# Fitting a nanobody to a helical surface of mixed charge

This site asks a binder to cover hydrophobic side chains that lie among arginines, a glutamate and a histidine, without stranding any of the charges. The surface is mostly helical, with a stretch of loop alongside, and belongs to a bacterial protein containing a polymerase nucleotidyl transferase domain. The structures and binding outcomes here are all computed, and nothing has been measured.

Target sequence: MSSVLQRRKAQQAELIALGRQFAERAKAALGAVTVWVYGSVARGDFNVWSDVDVLLVAARLPEDPLERFRLLIHLAPPGVEPKGYTEAEFRRFLQQRKAQVLAMLRPRILLVDDLHLEAQLSKAMDARP

Starting nanobody: EVQLQESGGGLVQAGGSLRLSCAASGRTSSTWIMGWFRQAPGKEREFVAEILWSIGSTYYADSVKGRFTISRDNAKNTVYLQMNSLKPEDTAVYYCAAKSIFSSSYQYWGQGTQVTVSS

Co-folded model of the target and the binder:
């Protein structure tokens, strides 16, 4: 009963720790970043096979999609699935209220917020449905 | 301005090993990616391996996975390519290269070092 709940919390914490490892590596490589966990780990409906979905926002990223992907893969420990936007791209998504981005981050777990984006995102979430 | 100097090339029997070195001088940064490329006679230059300097993360071409290892020595500003289980098709001029993590392409190149694998 409480041991089942404790095991689920421990499993989620292990998956979140992979996301934190990604965030630490991203900070070391890119400087100021904002990182969230989303997807099944954030929802709590993960299984032992689930990847940890992370969203990275950084001031700068390669403009070329293949080079951006390669950089994100450099930063991702095994089991982490990264997506990355520049700060300019992400602020534009919030301004445009891009439904896919907002839906993807509901729910979310904040890991680091050097760019101070959480408050803006939370405000955009509260203004809609 | 970065300058790159390769060394360690040579002639080796198939199945053997070589270790290439690339010393970097000039302005270097924790936001560098350094890598190895190779060019066989009559072929285009191809990617071999790269390392993200700040965290030591590596990425390899499929043709060398499990046989080649890229590594770095921070104190010497040097990148290594350990080449094991060498095959004749690994014969090429090997080039060290460097770029910013934000760049689309490698900006700095060494002069190359010849690796010849005999059967």
């Amino acid at each position: 009963m409480s041991s089942v709940l404790q095991r689920r919390k421990a499993q989620q914490a292990e998956l979140i720790a992979l996301g934190r490892q990604f965030a630490e590596r991203a900070k070391a490589a890119l400087g100021a970043v904002t990182v969230w966990v989303y997807g099944s780990v954030a929802r709590g409906d993960f299984n032992v096979w689930s990847d940890v979905d992370v969203l990275l926002v950084a001031a700068r990223l390669p403009e070329d999609p293949l080079e951006r992907f390669r950089l994100l893969i450099h930063l991702a420990p095994p089991g982490v699935e990264p997506k990355g936007y520049t700060e300019a791209e992400f602020r534009r998504f919030l301004q445009q209220r891009k439904a896919q981005v907002l839906a993807m981050l509901r729910p979310r777990i904040l890991l680091v917020d050097d760019l101070h984006l959480e408050a803006q995102l939370s405000k955009a979430m509260d203004a809609r449905p | 301005e970065v300058q790159l100097q390769e060394s360690g090339g040579g002639l080796v029997q198939a199945g053997g090993s070589l270790r290439l070195s690339c010393a970097a001088s000039g302005r270097t940064s924790s936001t560098w990616i350094m890598g190895w490329f190779r060019q066989a006679p009559g072929k285009e230059r191809e990617f071999v391996a790269e390392i993200l300097w700040s965290i030591g993360s590596t990425y390899y071409a499929d043709s060398v996975k499990g046989r080649f290892t890229i590594s770095r020595d921070n104190a010497k500003n040097t990148v290594y390519l350990q080449m094991n289980s060498l095959k004749p098709e690994d014969t090429a001029v090997y080039y060290c290269a460097a770029k910013s993590i934000f760049s689309s392409s490698y900006q700095y190149w060494g002069q190359g070092t010849q690796v010849t694998v005999s059967s």

Numbering runs sequentially along each chain, with no antibody scheme. Edits always refer to the binder.

## 1. S57T and F102L

Ser57 in CDR2 hydrogen-bonds to target His74, while Phe102 in CDR3 rests on target Leu30, Arg60 and Leu61. The pair of edits probably leaves the nanobody binding less tightly than the starting design, which we keep. Thr57 preserves the serine's contacts, but Leu102 misses Leu30. That casts suspicion on the loss of the ring, though the edits are not separated.

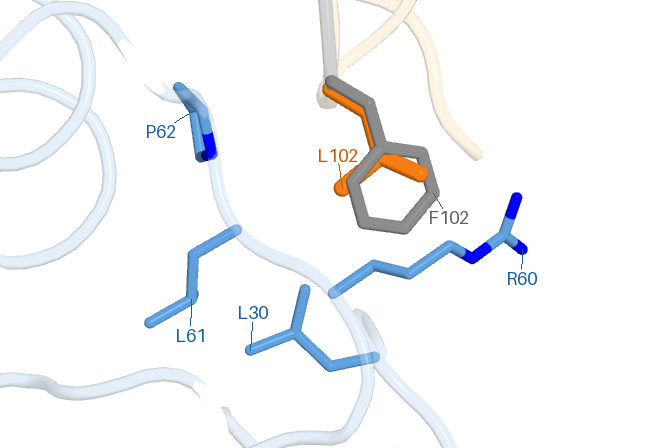
F102L beside target Leu30, Arg60, Leu61 and Pro62, with the old side chain gray, the new one orange and the target blue, as in all close-ups. Each close-up shows one of several predicted models, with close polar atoms joined by dashes; only those that persist from model to model count as bonds in the text.

## 2. I55V

Ile55 in CDR2 lies against target Arg25 and Leu75. The valine variant underperforms the starting design in predicted binding. It still meets Arg25 but loses Leu75, so isoleucine's extra carbon seems to supply useful reach.

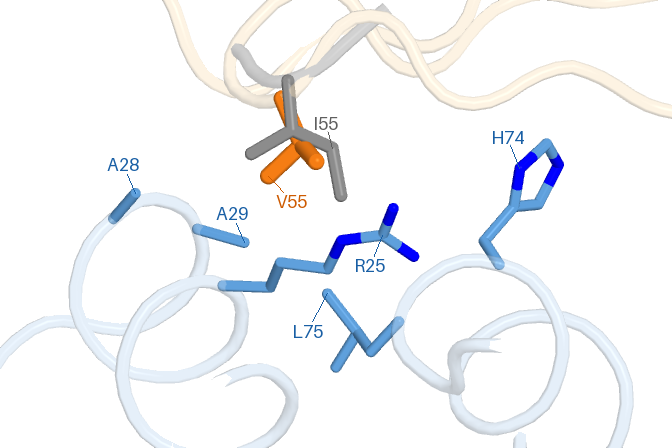
I55V with target Arg25, His74 and Leu75.

## 3. S54N

Ser54 in CDR2 only grazes target Ala28 and Ala29. On this prediction, asparagine would make binding about the same, and it is not adopted. It contacts Ala29 and hydrogen-bonds to the Ala28 backbone, but that bond may merely repay the cost of shedding water.

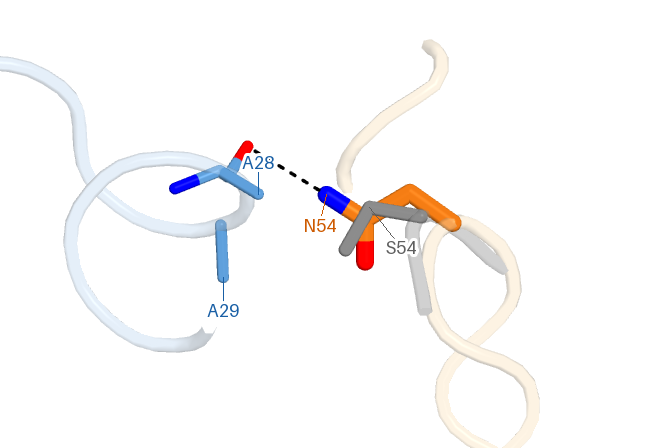
S54N with target Ala28 and Ala29.

## 4. T31N and I33Y

In CDR1, Thr31 brushes target Ala29 and Ile33 has no consistent partner. With both edits introduced, the predicted verdict is improvement, and this becomes the best design so far.

Asn31 remains peripheral, whereas Tyr33 settles against target Arg70 and His74, both natural partners for an aromatic ring. The tyrosine is the likelier contributor, although it is not tested alone. Elsewhere, binder Ile101 gains target Leu71, Phe102 trades Leu30 for Pro62, and binder Tyr59 leaves Arg70.

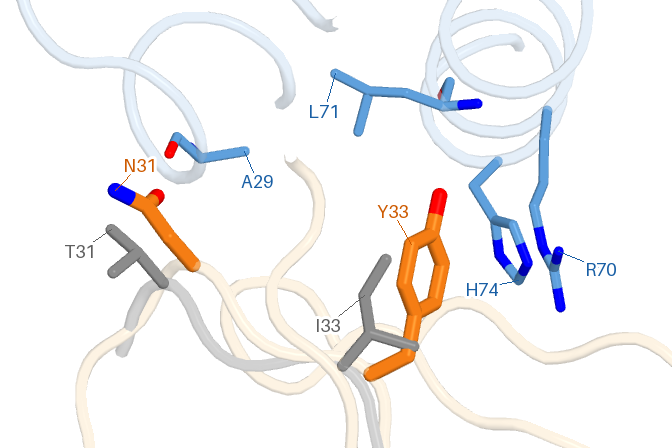
I33Y and T31N with target Ala29, Arg70, Leu71 and His74.

## 5. L52P

Leu52 in CDR2 sits against target His74. In short, the prediction for proline is much worse, and leucine stays. No reliable bound arrangement emerges. Proline shortens the side chain and constrains the backbone, which could disturb the whole loop.

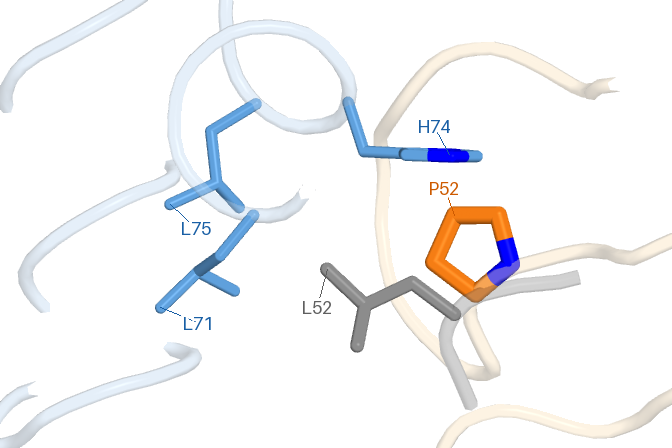
L52P with target Leu71, His74 and Leu75.

## 6. I55T and T58K

Ile55 spans target Arg25 and Leu75, while Thr58, also in CDR2, skims His74. The modelled interaction suffers badly with these edits, so neither is kept. Lys58 stays marginal and Thr55 loses Leu75, as valine did. Binder Tyr33 and Phe102 also lose Arg70 and Pro62, respectively. A shorter, polar residue at 55 is a plausible cause, but the added charge may contribute.

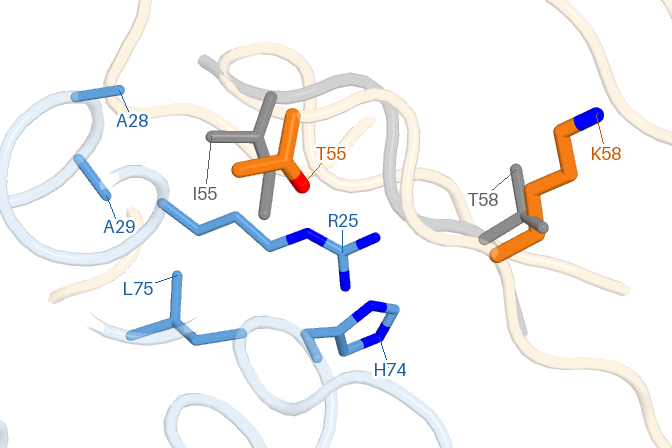
I55T and T58K with target Arg25, His74 and Leu75.

## 7. S54A and Y106F

Ser54 now rests on target Ala29, and Tyr106 in CDR3 is at the fringe of target Arg70. Together these edits probably tighten binding, giving a new best design so far. Each removes a hydroxyl, and the contacts remain the same, so they do not explain the gain. Alanine may simply be cheaper to bury against another alanine, but either edit could be responsible.

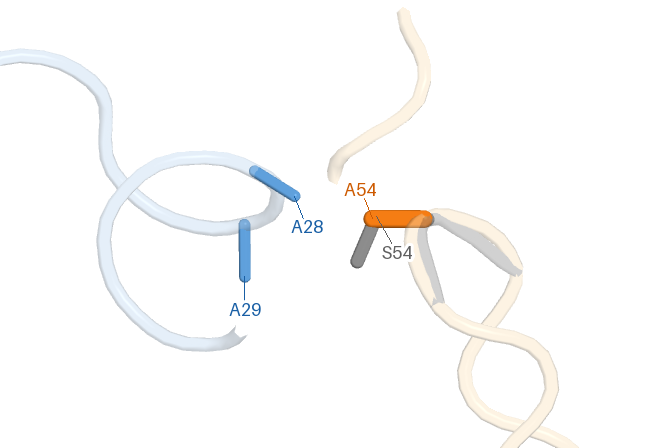
S54A with target Ala28 and Ala29.

## 8. I55S and S103L

Ile55 still bridges target Arg25 and Leu75, and Ser103 in CDR3 hardly meets target Glu67. This variant falls far short of the best design so far in predicted binding and is dropped. Leu103 finds no new partner, Ser55 cannot reach Leu75, and binder Tyr33 slips off Arg70. Binder Leu52 picks up Leu75, apparently without compensating. The pattern again suggests that 55 needs hydrophobic bulk.

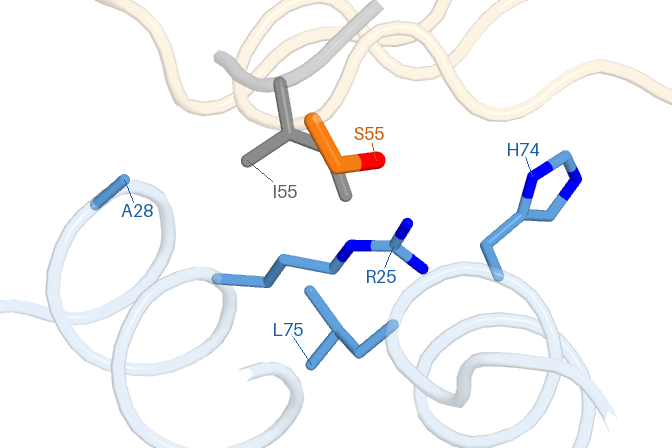
I55S with target Arg25, His74 and Leu75.

## 9. S57M and F102Y

Ser57 hydrogen-bonds to target His74, and Phe102 covers target Arg60, Leu61 and Pro62. On this prediction, the edits would weaken binding, so we leave them behind. Tyr102 exchanges Pro62 for Leu30, and Met57 gives up the serine's hydrogen bonds. Binder Glu50 and Leu52 lose their hold on His74 too, although Tyr33 gains a hydrogen bond to it. The reshuffling suggests that methionine fits this polar niche poorly.

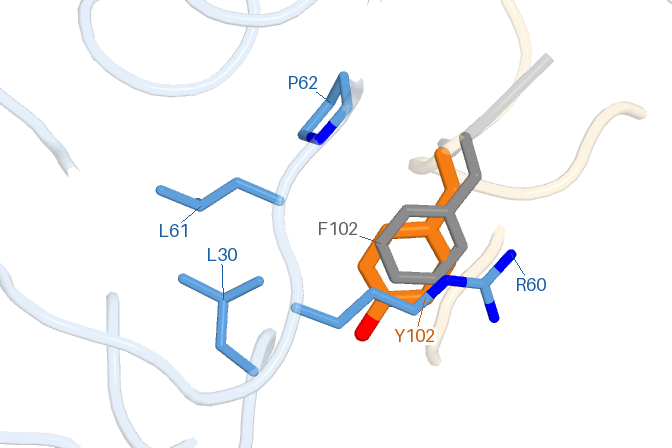
F102Y with target Leu30, Arg60, Leu61 and Pro62.

## 10. S57D and Y59R

Ser57 bonds to both the backbone and side chain of target His74, which Tyr59 in CDR2 only brushes. The computed verdict on these edits is impairment, and they are discarded. Asp57 forms a salt bridge with target Arg25 but loses the bond to the His74 backbone, while Arg59 brings positive charge near target Arg70. Either cost could outweigh the new salt bridge.

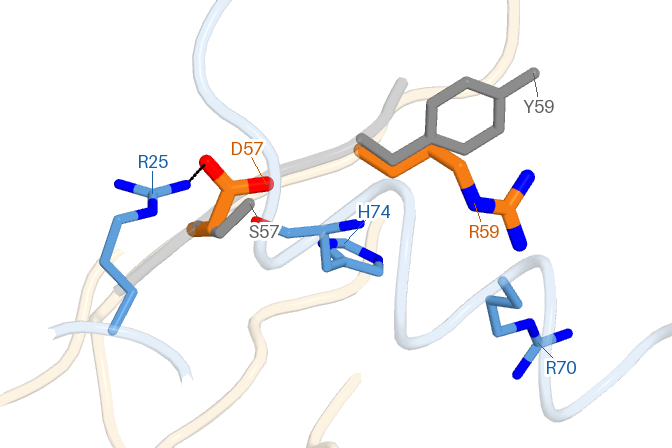
S57D and Y59R with target Arg25, Arg70 and His74.

## 11. Y33R and F102L

Tyr33 lies on target Arg70 and His74, and Phe102 on the target loop from Arg60 to Pro62. Summed up, the prediction is far worse, and both rings stay. The variant has no dependable placement on the target. Repulsion between Arg33 and Arg70 is a reasonable guess, perhaps compounded by the smaller side chain at 102.

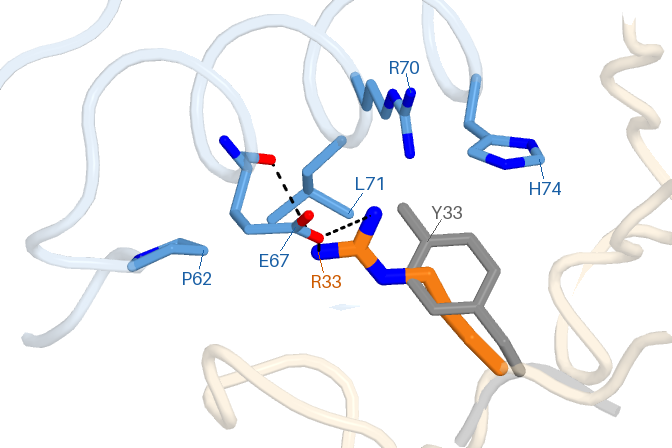
Y33R with target Glu67, Arg70, Leu71 and His74.

## 12. K99H

Lys99 in CDR3 makes a salt bridge with target Glu67, though it also sits near the like charge of Arg70. With histidine, the predicted interaction suffers greatly, so lysine is retained. His99 hydrogen-bonds to Arg70, but the salt bridge is gone. This single edit suggests that pairing with Glu67 is worth much more than relieving the nearby repulsion.

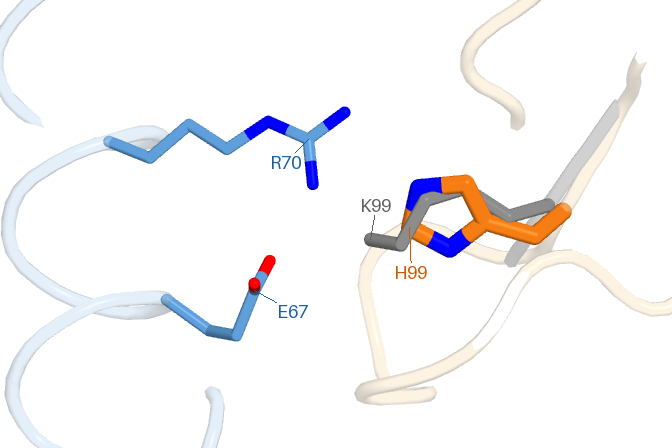
K99H with target Glu67 and Arg70.

## 13. I101V and F102I

In CDR3, Ile101 contacts target Leu71, and Phe102 covers Arg60, Leu61 and Pro62. These edits probably loosen binding and are not carried forward. Val101 makes only glancing contacts, Ile102 loses Pro62, and binder Tyr33 leaves Arg70. Both replacements are hydrophobic, so size and shape are the likely shortcomings.

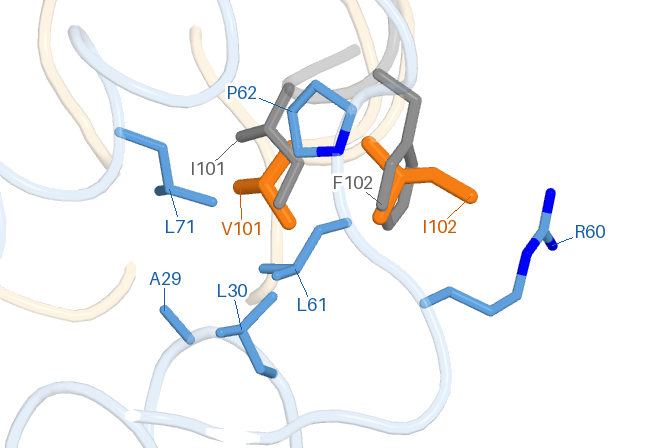
F102I and I101V with target Arg60, Leu61, Pro62 and Leu71.

## 14. L52T and Y59L

Leu52 now nestles against target Leu71 as well as His74, while Tyr59 remains at the edge of His74. This variant greatly underperforms the best design so far in predicted binding and is set aside. As with proline at 52, no trustworthy complex results. That points to the leucine as an anchor, though Y59L may share the blame.

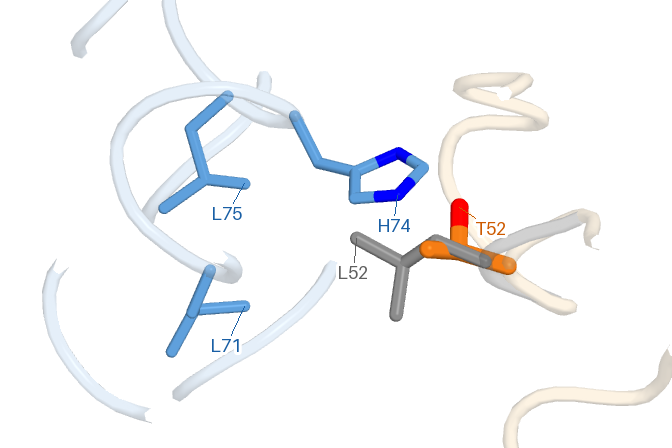
L52T, with the variant laid onto the earlier design's pose, beside target Leu71, His74 and Leu75.

## 15. Y33G and K99W

Tyr33 covers target Arg70 and His74, and Lys99 pairs with Glu67. On this prediction, the edits would make binding much weaker, and neither survives. Gly33 and Trp99 both lack lasting contact with the target. Binder Ser104 now hydrogen-bonds to Glu67, which appears a poor substitute for a ring and a salt bridge.

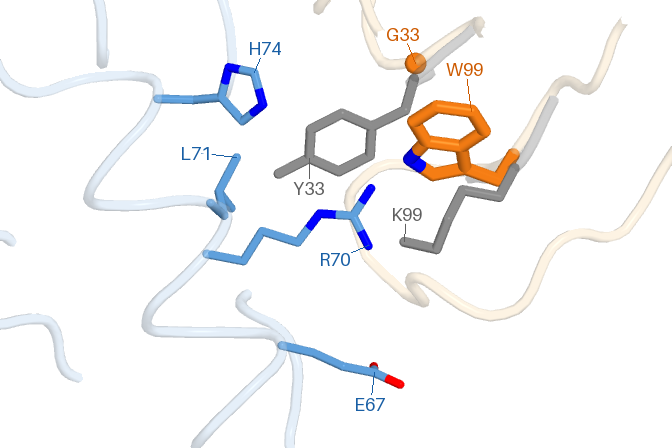
Y33G and K99W with target Glu67, Arg70, Leu71 and His74.

## 16. N31Q

Asn31 in CDR1 scarcely reaches target Ala29. With glutamine introduced, the predicted verdict is improvement, making this the best design so far. Gln31 hydrogen-bonds to the Ala29 backbone. The amide chemistry is unchanged, so the extra methylene presumably brings it within range.

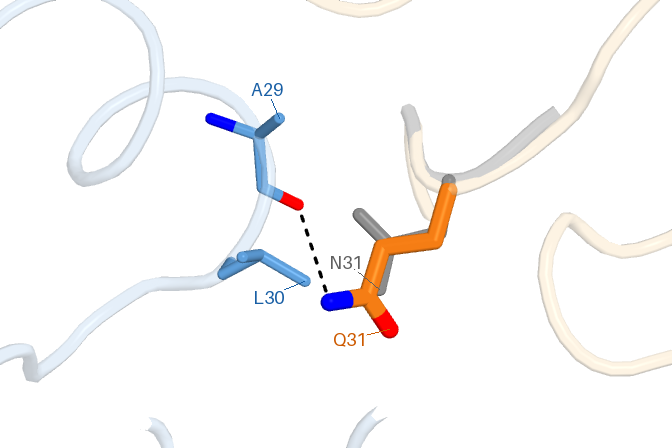
N31Q with target Ala29 and Leu30.

## 17. Y33E and T58Y

Tyr33 lies on target Arg70 and His74 and now also hydrogen-bonds to the Leu71 backbone, while Thr58 skims His74. The prediction for this pair is much worse, and it is not kept. Tyr58 finds no stable partner. Glu33 only grazes His74 and makes no salt bridge with Arg70, suggesting that complementary charge cannot replace the ring's broad surface.

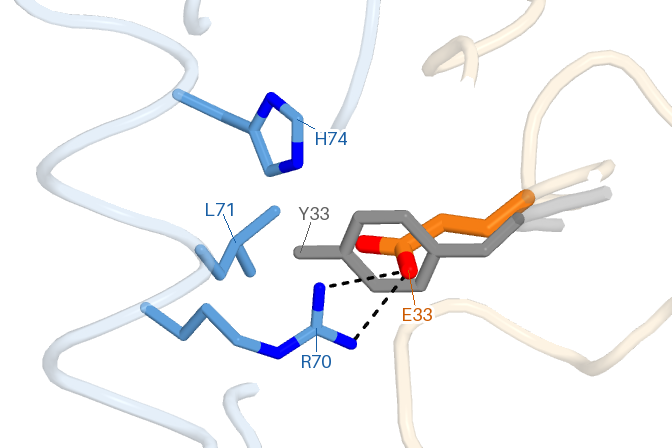
Y33E with target Arg70, Leu71 and His74.

## What the target wants

The best design overall is design 16, which differs from the start by T31Q, I33Y, S54A and Y106F. Its interface is confidently modelled, and its predicted binding is far better than the start's.

Final nanobody: EVQLQESGGGLVQAGGSLRLSCAASGRTSSQWYMGWFRQAPGKEREFVAEILWAIGSTYYADSVKGRFTISRDNAKNTVYLQMNSLKPEDTAVYYCAAKSIFSSSFQYWGQGTQVTVSS

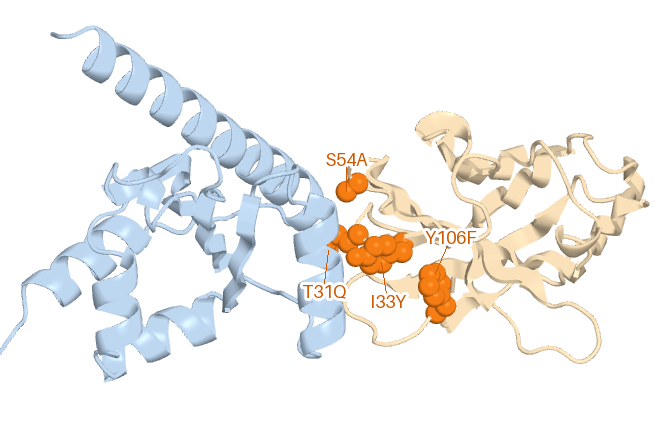
The whole final complex, with the target pale blue, the binder pale orange and the side chains that differ from the start as orange spheres.

The predictions favor a cluster of binder side chains around target Arg70 and His74: a tyrosine ring at 33, leucine at 52, a small hydrogen-bonding serine at 57, and Glu50, never varied here, forming a salt bridge with Arg70. Beside this cluster, they favor lysine at 99 for Glu67 and isoleucine at 55, long enough to reach Leu75.

Near target Ala29, glutamine at 31 supplies a backbone hydrogen bond, and a small alanine fits at 54. Ile101 on Leu71 and Phe102 on the Arg60 to Pro62 loop complete the interface. The preferences at 54, 57, 101 and 102, like that for Phe106, rest on paired edits and are less certain.

The predictions argue against shortening the hydrophobic side chains, replacing Tyr33, putting proline at 52 or adding arginine near Arg70. They also discourage giving up the Glu67 salt bridge in exchange for a new hydrogen bond.